A binder for this site has to satisfy the backbone hydrogen bonds of an exposed strand edge and cover the hydrophobic side chains beside it, while accommodating the arginines and lysines nearby. The target is the molybdate transport system regulatory protein from Gammaproteobacteria. All structures and binding effects described here come from computer prediction, with no laboratory measurement behind them.

Target sequence: MTRTLHTTPTFQLRLALNRDVVIGPGKADLLERINQTGSISAAGRSLKMSYKKAWHLIETMNNHFPSPLVSTSSGGNERGGAHLTELGQQVLAHYRALEKQLSPEHSADAQALLALMDTR

Starting minibinder, 68 residues: SKNFKIFEKGGFAIIVFLPKAKDEVAEELKKRSPEIAESYLKVLKSDDLPPLNEEGVDFDIIIIPLNQ

Predicted starting complex, target first:
């Protein structure tokens, strides 16, 4: 994904548990692209991410949840035929909602904190 | 430093920082809680950084559950 010019600050949100990132921008972007393309391979290409790395991120996320976030159509060999499970859709939706709530565009507290940090 | 803030709220440590302050954050967390500092350092080394951030980010937020 190519970053476009913005008039507002860009930030990264990472939620951690047990010294690991449960979900952050990389994992969220990957879930979103899988949802959009139906393919782990295509999602990885759109994010300039190797297929191996994409699978690694999926496996790492799955270790934090009681069931998989991504389902594949036949046997885990995926050049296409992947989708978010219901749990995967919920995780992505909650992460994006939290990301929005914390953004300076939608949070007076985030904007105020950013202004307090504005030193040269 | 004026380049980061560390808060505790709702059972979480909330760390807001400019990318250039990442090492300063680590040193401050070590003074406050070695356990939180270790988690922070592990998060910084995570491969969940977006490969898409080609221009950099303006700031980071890391949320870590407090002990327990």
């Amino acid at each position: 994904m190519t970053r476009t010019l913005h008039t507002t600050p860009t930030f990264q949100l990472r939620l951690a548990l047990n010294r690991d990132v449960v979900i952050g921008p990389g994992k969220a972007d990957l879930l979103e692209r899988i949802n959009q393309t139906g393919s782990i391979s295509a999602a990885g290409r759109s994010l300039k991410m190797s297929y191996k790395k994409a699978w690694h991120l999926i496996e790492t996320m799955n270790n934090h949840f009681p069931s998989p976030l991504v389902s594949t159509s036949s046997g885990g060999n995926e050049r296409g035929g992947a989708h978010l499970t219901e749990l995967g859709q919920q995780v992505l939706a909650h992460y994006r909602a939290l990301e929005k709530q914390l953004s300076p565009e939608h949070s007076a507290d985030a904007q105020a904190l950013l202004a307090l940090m504005d030193t040269r | 430093s004026k380049n980061f803030k560390i808060f505790e709220k709702g059972g979480f440590a909330i760390i807001v920082f400019l990318p250039k302050a990442k090492d300063e954050v680590a040193e401050e967390l070590k003074k406050r809680s070695p356990e939180i500092a270790e988690s922070y350092l592990k998060v910084l080394k995570s491969d969940d950084l977006p490969p898409l951030n080609e221009e950099g980010v303006d700031f980071d937020i890391i949320i870590i559950p407090l002990n327990q």

At the start, the binder's third strand pairs with the target's backbone from Thr10 to Ala16. Its second helix lies against target Arg19 and Val21, and a long loop joins that helix to the strand. Each round makes one or more swaps in the binder and is compared with the working design, meaning the best one so far.

Round 1 changes Ser46 to Leu in the long loop, and predicted binding is much weaker. The serine only grazes target Val21, yet the leucine variant cannot be placed reliably on the target. So slight a contact does not explain the loss, though the loop may need a small or polar residue here.

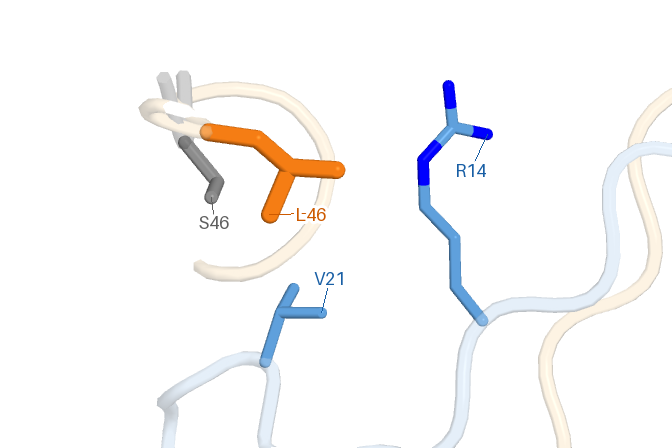
Ser46 to Leu beside target Arg14 and Val21, with the old side chain in gray, the new one in orange and target residues in blue. The close-ups each come from a single predicted structure, whose polar contacts are dashed; the discussion ignores those that don't recur across predictions.

Round 2 pairs Asp48 to Gly with Glu55 to Asp and ranks far lower, with no dependable binding pose. Both sit in the long loop, where Glu55 has no lasting target contact but Asp48 hydrogen bonds to the backbone of target Gly24, Gly26 and Lys27. These lie at the start of a helix, whose free NH groups suit a carboxylate, so losing Asp48 is the likelier cause.

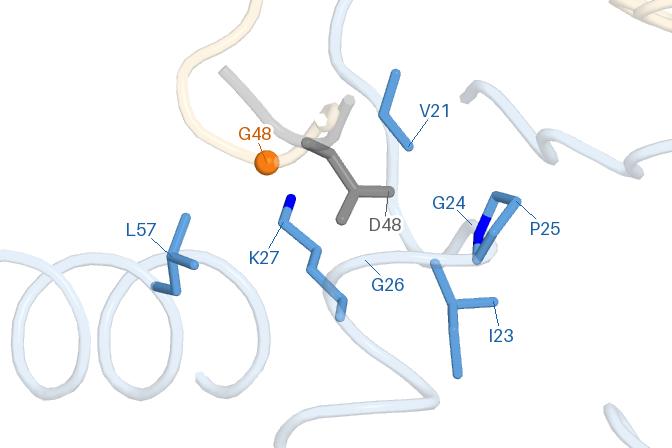
Asp48 to Gly, shown with the target stretch from Ile23 to Lys27.

Round 3 combines Leu52 to Asp, Glu54 to Asp, Glu55 to Lys and Ile61 to Leu, and comes out far behind in the prediction. In the working design, Leu52 rests on target Leu47, and Ile61, in the paired strand, sits against target Phe11 and Leu13. The variant has no trustworthy pose. Charging a hydrophobic contact or losing a strand-favoring branched residue could each be responsible.

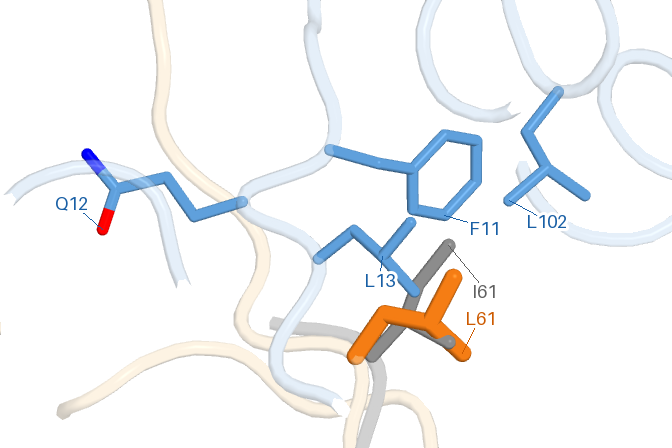
Ile61 to Leu among target Phe11, Gln12, Leu13 and Leu102.

In round 4, Val43 to Ile in the second helix is computed to be unfavorable. Valine contacts target Arg14 and Val21, while isoleucine keeps Val21 and trades Arg14 for Ala16. The extra methyl group may fit less well, and a new backbone hydrogen bond from binder Gly56 to target Thr10 does not make up for it.

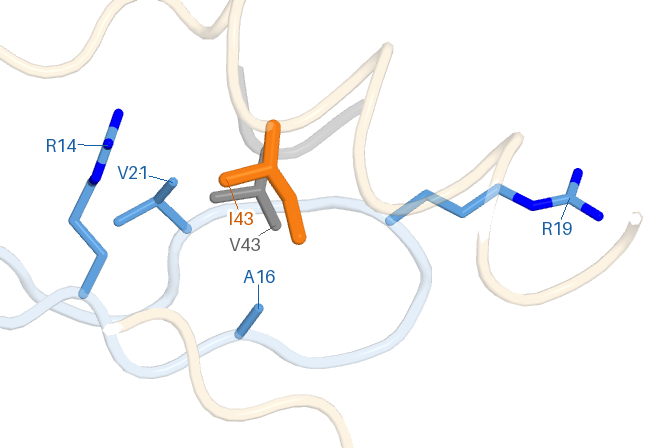
Val43 to Ile with target Arg14, Ala16, Arg19 and Val21.

Round 5 takes Ser39 to Glu, which is predicted to destabilize the complex severely. The serine, also in the second helix, lies against target Arg19, so an acid might seem a natural partner, but no reliable pose emerges. Binder Glu38 already forms a salt bridge with that arginine, and there may be little room for a larger neighbor.

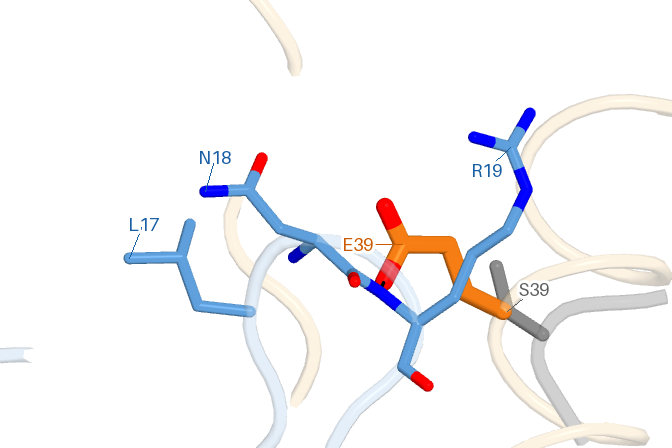
Ser39 to Glu near target Leu17, Asn18 and Arg19.

With Ser39 to Tyr, Asp48 to Lys, Pro51 to Ile and Leu52 to Tyr, round 6 ranks far lower. The binder's placement becomes uncertain. A positive charge should be a poor match for the backbone NH groups that Asp48 engages, and tyrosine may crowd target Arg19, but the effects cannot be separated.

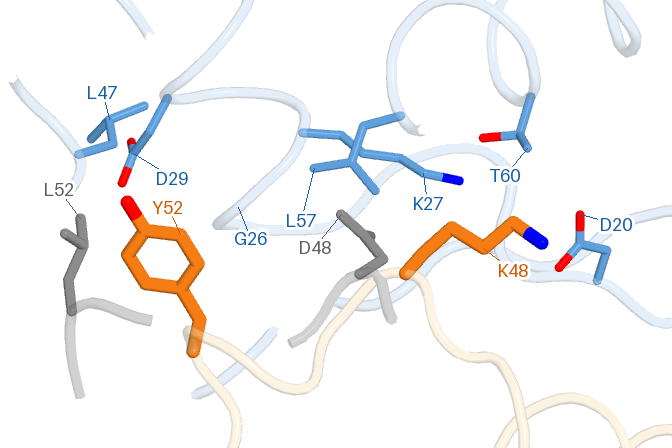
Asp48 to Lys and Leu52 to Tyr, with target residues including Gly26, Lys27, Asp29 and Leu47.

Round 7 makes Asp47 to Glu and Ile61 to Phe, and predicted binding is far weaker, again without a credible pose. Asp47 in the loop only brushes target Lys53, whereas Ile61 is seated against target Phe11 and Leu13. An oversized ring in the paired strand is a plausible, unproven cause.

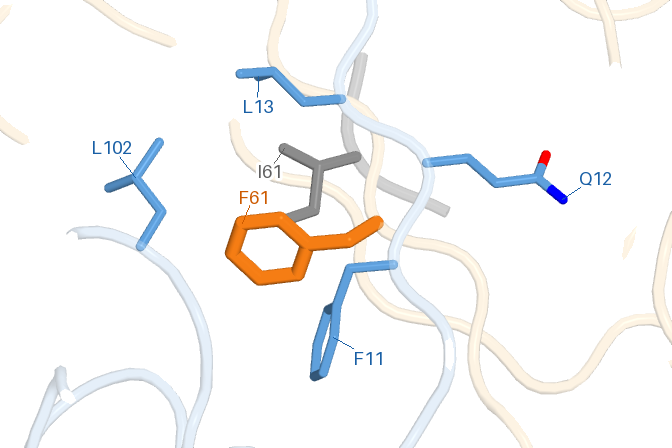
Ile61 to Phe alongside target Phe11, Gln12, Leu13 and Leu102.

Round 8 changes Leu49 to Lys in the long loop and comes out ahead in the prediction. Leucine has only glancing contact with target Arg14 and Lys53, as lysine does with target Gly26. The gains appear nearby: binder Asp47, Pro51 and Leu52 now meet target Lys53, Leu47 and Lys48, respectively. A polar residue may let the loop settle differently, and Lys49 enters the working design.

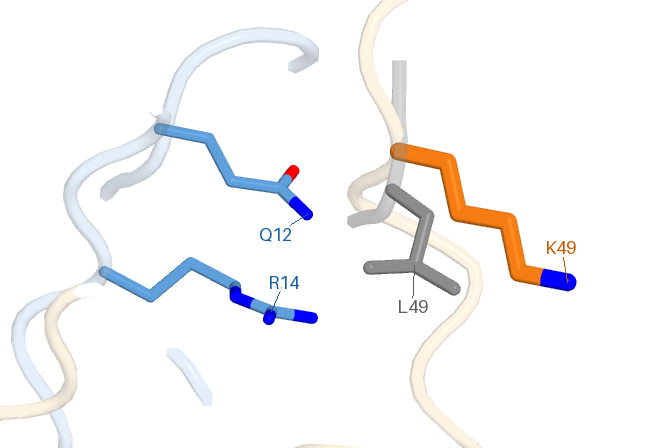
Leu49 to Lys with target Gln12 and Arg14.

In round 9, Gln68 to Ala at the binder's C terminus is computed to be strongly unfavorable. Glutamine skims target Leu17, Asn18 and Arg19, and alanine skims only Asn18. Elsewhere, binder Leu52 loses target Lys48 while binder Gly56 gains a hydrogen bond to target Thr10. These small changes leave the size of the drop unexplained.

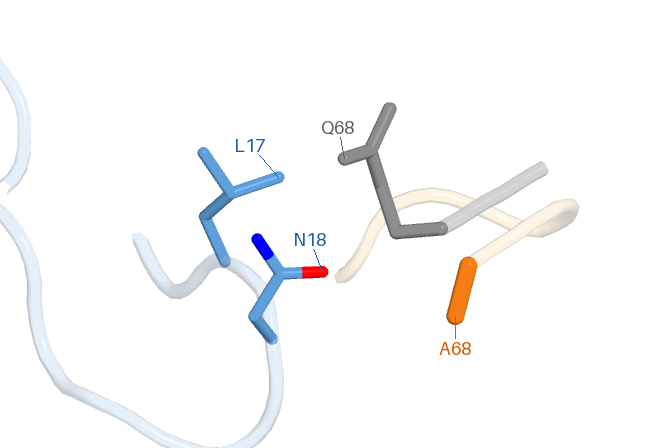
Gln68 to Ala next to target Leu17 and Asn18.

Round 10 tries Asp48 to Gly alone, and predicted binding is much weaker. The hydrogen bonds to target Gly24, Gly26 and Lys27 disappear and the binder shifts, with Glu38 and Ser39 no longer resting on target Arg19, nor Val43 on target Val21. This isolated swap suggests that the loop's carboxylate also helps hold the second helix in position.

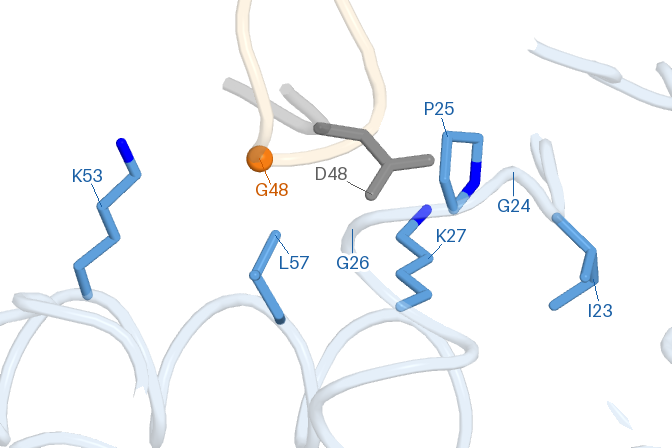
Asp48 to Gly with target Ile23 through Lys27, Lys53 and Leu57.

Round 11 brings Lys2 to Arg and Ile63 to Val, and the design ranks far lower. Position 2, near the N terminus, stays at the fringe of the interface. Val63 preserves the strand's backbone bonds and its contact with target Leu15 but no longer reaches Leu13. Binder Val57 also loses target Gln12, and binder Asp58 loses a hydrogen bond to target Thr10. Thinner packing along the strand is the more likely explanation.

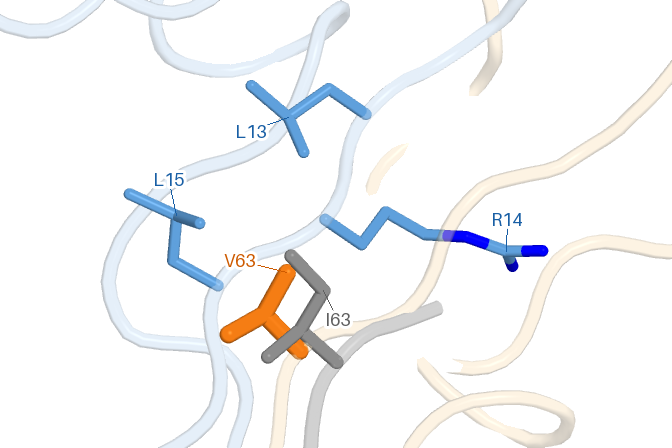
Ile63 to Val against target Leu13, Arg14 and Leu15.

Round 12 combines Lys5 to Met, Phe7 to Tyr, Ser39 to Glu and Val57 to Gln, a set predicted to destabilize the complex greatly. No convincing pose is found. Glu39 has that effect alone in round 5, and replacing Val57, which lies on target Phe11 and Gln12, may add to it. Little can be concluded about positions 5 and 7 in the first strand.

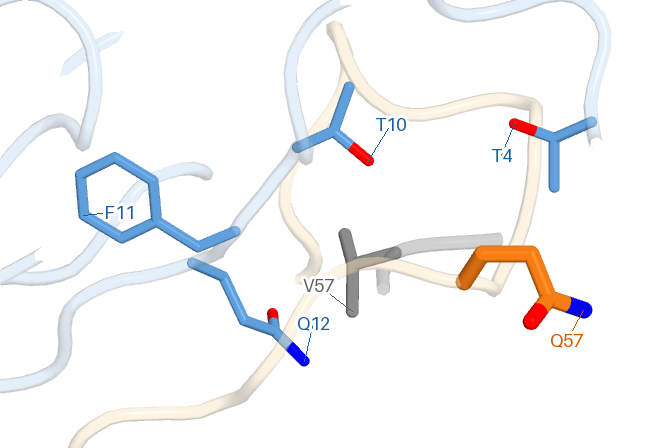
Val57 to Gln, with the variant laid onto the earlier pose, near target Thr4, Thr10, Phe11 and Gln12.

Asp58 to Thr, Asp60 to Leu, Ile63 to Ala and Gln68 to Thr make up round 13, which comes out far behind in the prediction and cannot be placed with confidence. In the paired strand, leucine cannot reproduce Asp60's salt bridge with target Arg14, and alanine is probably too short to cover target Leu13 and Leu15. Any of the swaps could contribute.

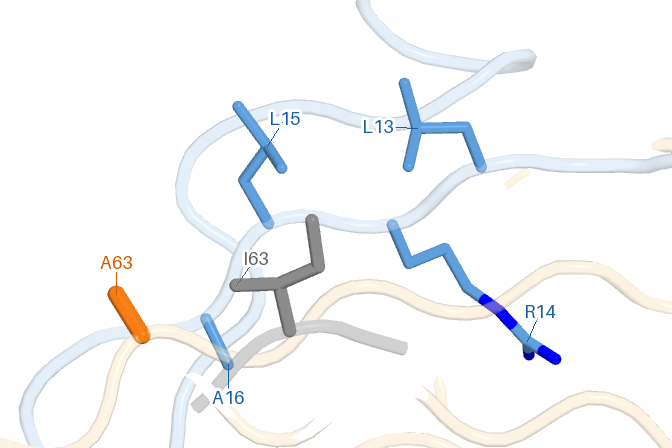
Ile63 to Ala, with the variant laid onto the earlier pose, beside target Leu13 through Ala16.

Round 14 makes Glu35 to Asp, Asp48 to Leu, Ile61 to Tyr and Gln68 to Tyr, and is computed to be highly unfavorable, with no settled pose. Leucine's side chain cannot accept the hydrogen bonds that Asp48 does, and Tyr61 may crowd target Phe11 and Leu13. Both ideas agree with earlier rounds, though neither is isolated here.

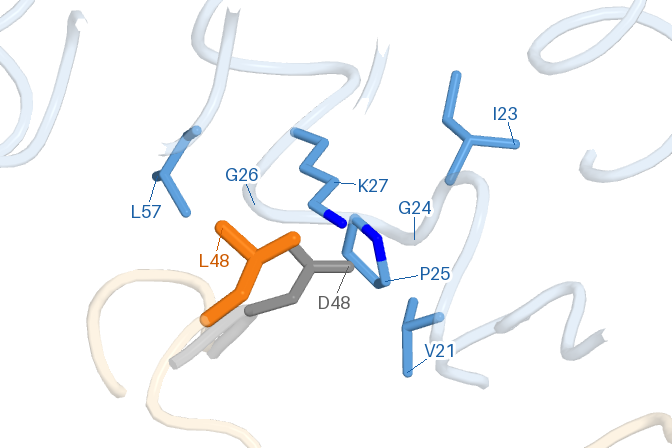
Asp48 to Leu with target Val21, Ile23 through Lys27, and Leu57.

Round 15 pairs Lys49 to Asp with Pro65 to Lys, and predicted binding is stronger. Asp49 now hydrogen bonds to the backbone of target Gly24, Gly26 and Lys27. At the end of the paired strand, Lys65 keeps proline's contact with target Leu17 and adds backbone bonds with Ala16 and Asn18, plausibly because it has the NH that proline lacks.

Binder Ser39 and Asn67 also gain hydrogen bonds to target Asn18, while contacts of binder Ser39, Asp47 and Asp48 with target Arg19, Lys53 and Val21, respectively, are lost. The credit cannot be divided, and both swaps are carried forward.

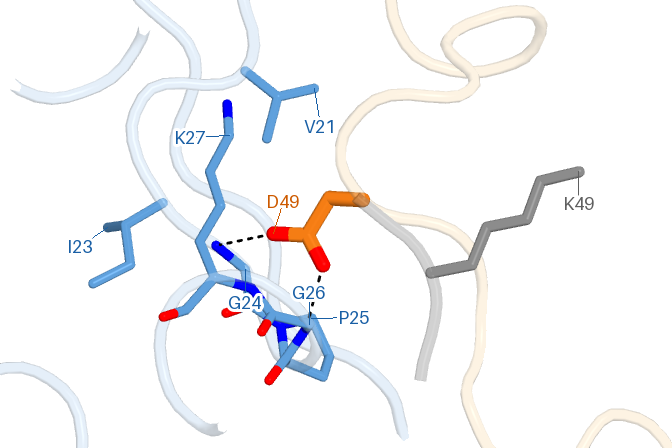
Lys49 to Asp with target Val21 and Ile23 through Lys27.

In round 16, Pro50 to Gly leaves predicted binding essentially unchanged. This loop proline has no persistent target contact, and glycine comes only just within reach of target Met49 and Leu57. Little is gained or lost, and the working design keeps Pro50.

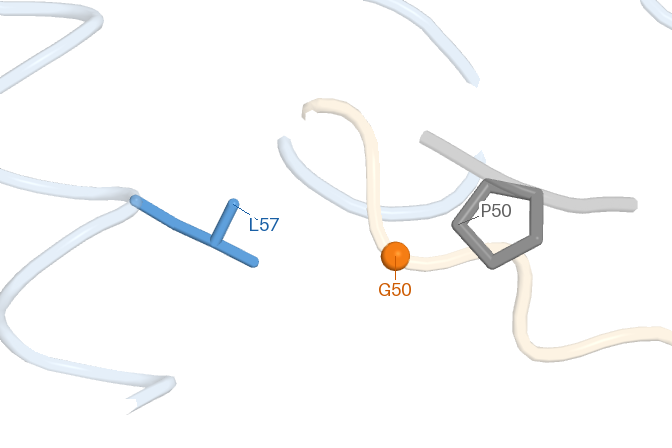
Pro50 to Gly near target Leu57, with the old binder laid onto the new pose.

Round 17 combines Lys20 to Gln, Pro50 to Gly, Leu52 to Phe and Glu55 to Lys, and is predicted to stabilize the complex. Gln20, in the first helix, hydrogen bonds to the backbone of target Asp118. Position 52, by now against target Asp29, moves onto Arg14, whose flat guanidinium group can suit an aromatic ring. The Gly50 backbone bonds to the same arginine, while Lys55 finds no steady partner.

Binder Asp49 adds a salt bridge with target Lys27, although binder Asp47, Asp60 and Ile62 lose contacts with target Lys53, Gln12 and Arg14, respectively. Since Gly50 alone is neutral, the gain presumably needs at least one of its companions. All four swaps join the working design.

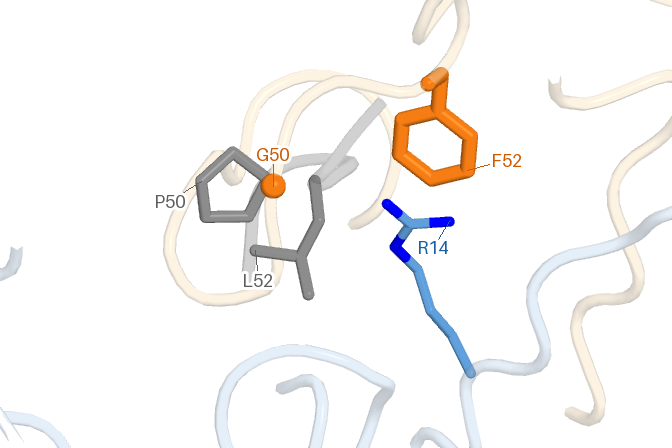
Leu52 to Phe and Pro50 to Gly around target Arg14, with the old binder laid onto the new pose.

Round 18 takes Lys65 to Glu and ranks lower. Glutamate keeps the contacts with target Ala16 and Leu17, but both it and binder Ser39 lose their hydrogen bonds to target Asn18, and packing around target Leu113 rearranges. A backbone NH is apparently only part of what this position needs, and a negative charge may unsettle the end of the strand.

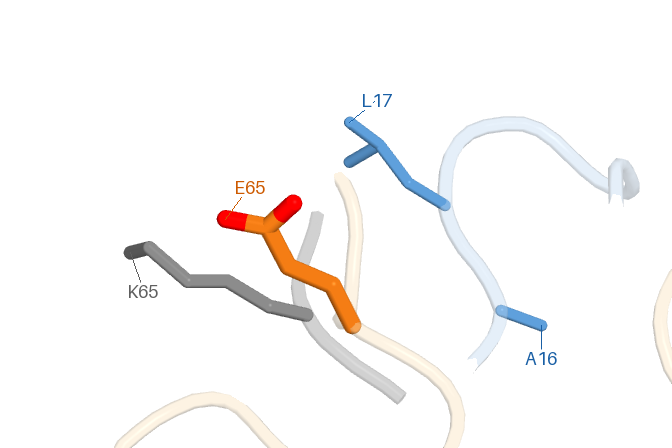
Lys65 to Glu beside target Ala16 and Leu17.

Round 19 changes Pro51 to Asp, and predicted binding is weaker. The proline lightly touches target Gln12 and Arg14, while aspartate holds no contact. Among several gains and losses elsewhere, binder Gly50 gives up its hydrogen bond to target Arg14, which suggests that proline's rigidity helps shape the loop.

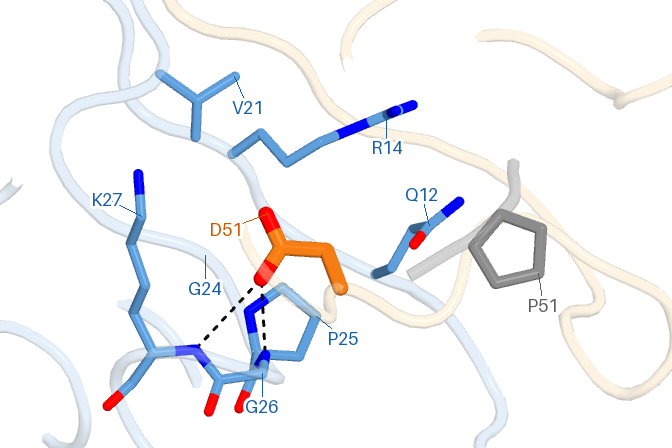
Pro51 to Asp with target Gln12, Arg14, Val21 and Gly24 through Lys27, the old binder laid onto the new pose.

The best design overall is the one from round 17, which ranks far higher than the start. It carries Lys20 to Gln, Leu49 to Asp, Pro50 to Gly, Leu52 to Phe, Glu55 to Lys and Pro65 to Lys.

Final sequence: SKNFKIFEKGGFAIIVFLPQAKDEVAEELKKRSPEIAESYLKVLKSDDDGPFNEKGVDFDIIIIKLNQ

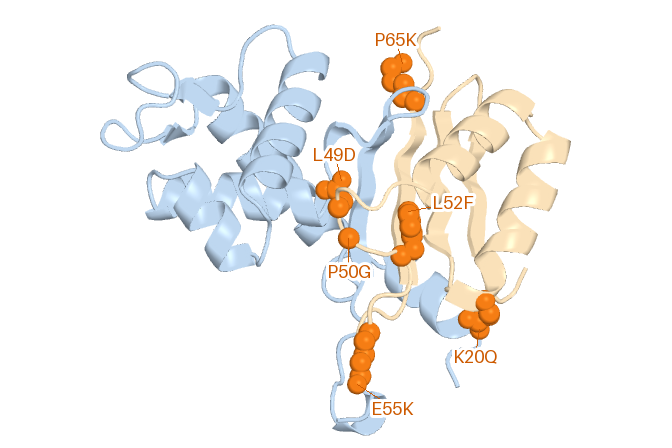
The whole final complex, with the target in pale blue, the binder in pale orange and side chains that differ from the start as orange spheres.

The predictions favor a binder whose residues 58 to 65 pair with the target backbone from Thr10 to Asn18. Binder Phe59, Ile61 and Ile63 cover target Phe11, Leu13 and Leu15, and binder Val16 and Leu18 cover target Met117. Position 65 does best with lysine, which offers a backbone NH without a negative charge.

They also favor a loop aspartate facing the helix start at target Gly24 to Lys27, supplied first by binder Asp48 and in the final design by Asp49. Target Arg14 is met by binder Asp60, the Phe52 ring and the Gly50 backbone, and target Arg19 by binder Glu38.

On the same computed evidence, avoid leaving that helix start without a carboxylate, enlarging binder Ser39 or Val43, putting an acid at 51 or 65, or trimming Gln68 to alanine. Keeping both strand isoleucines also looks prudent, although their replacements appear only alongside other swaps.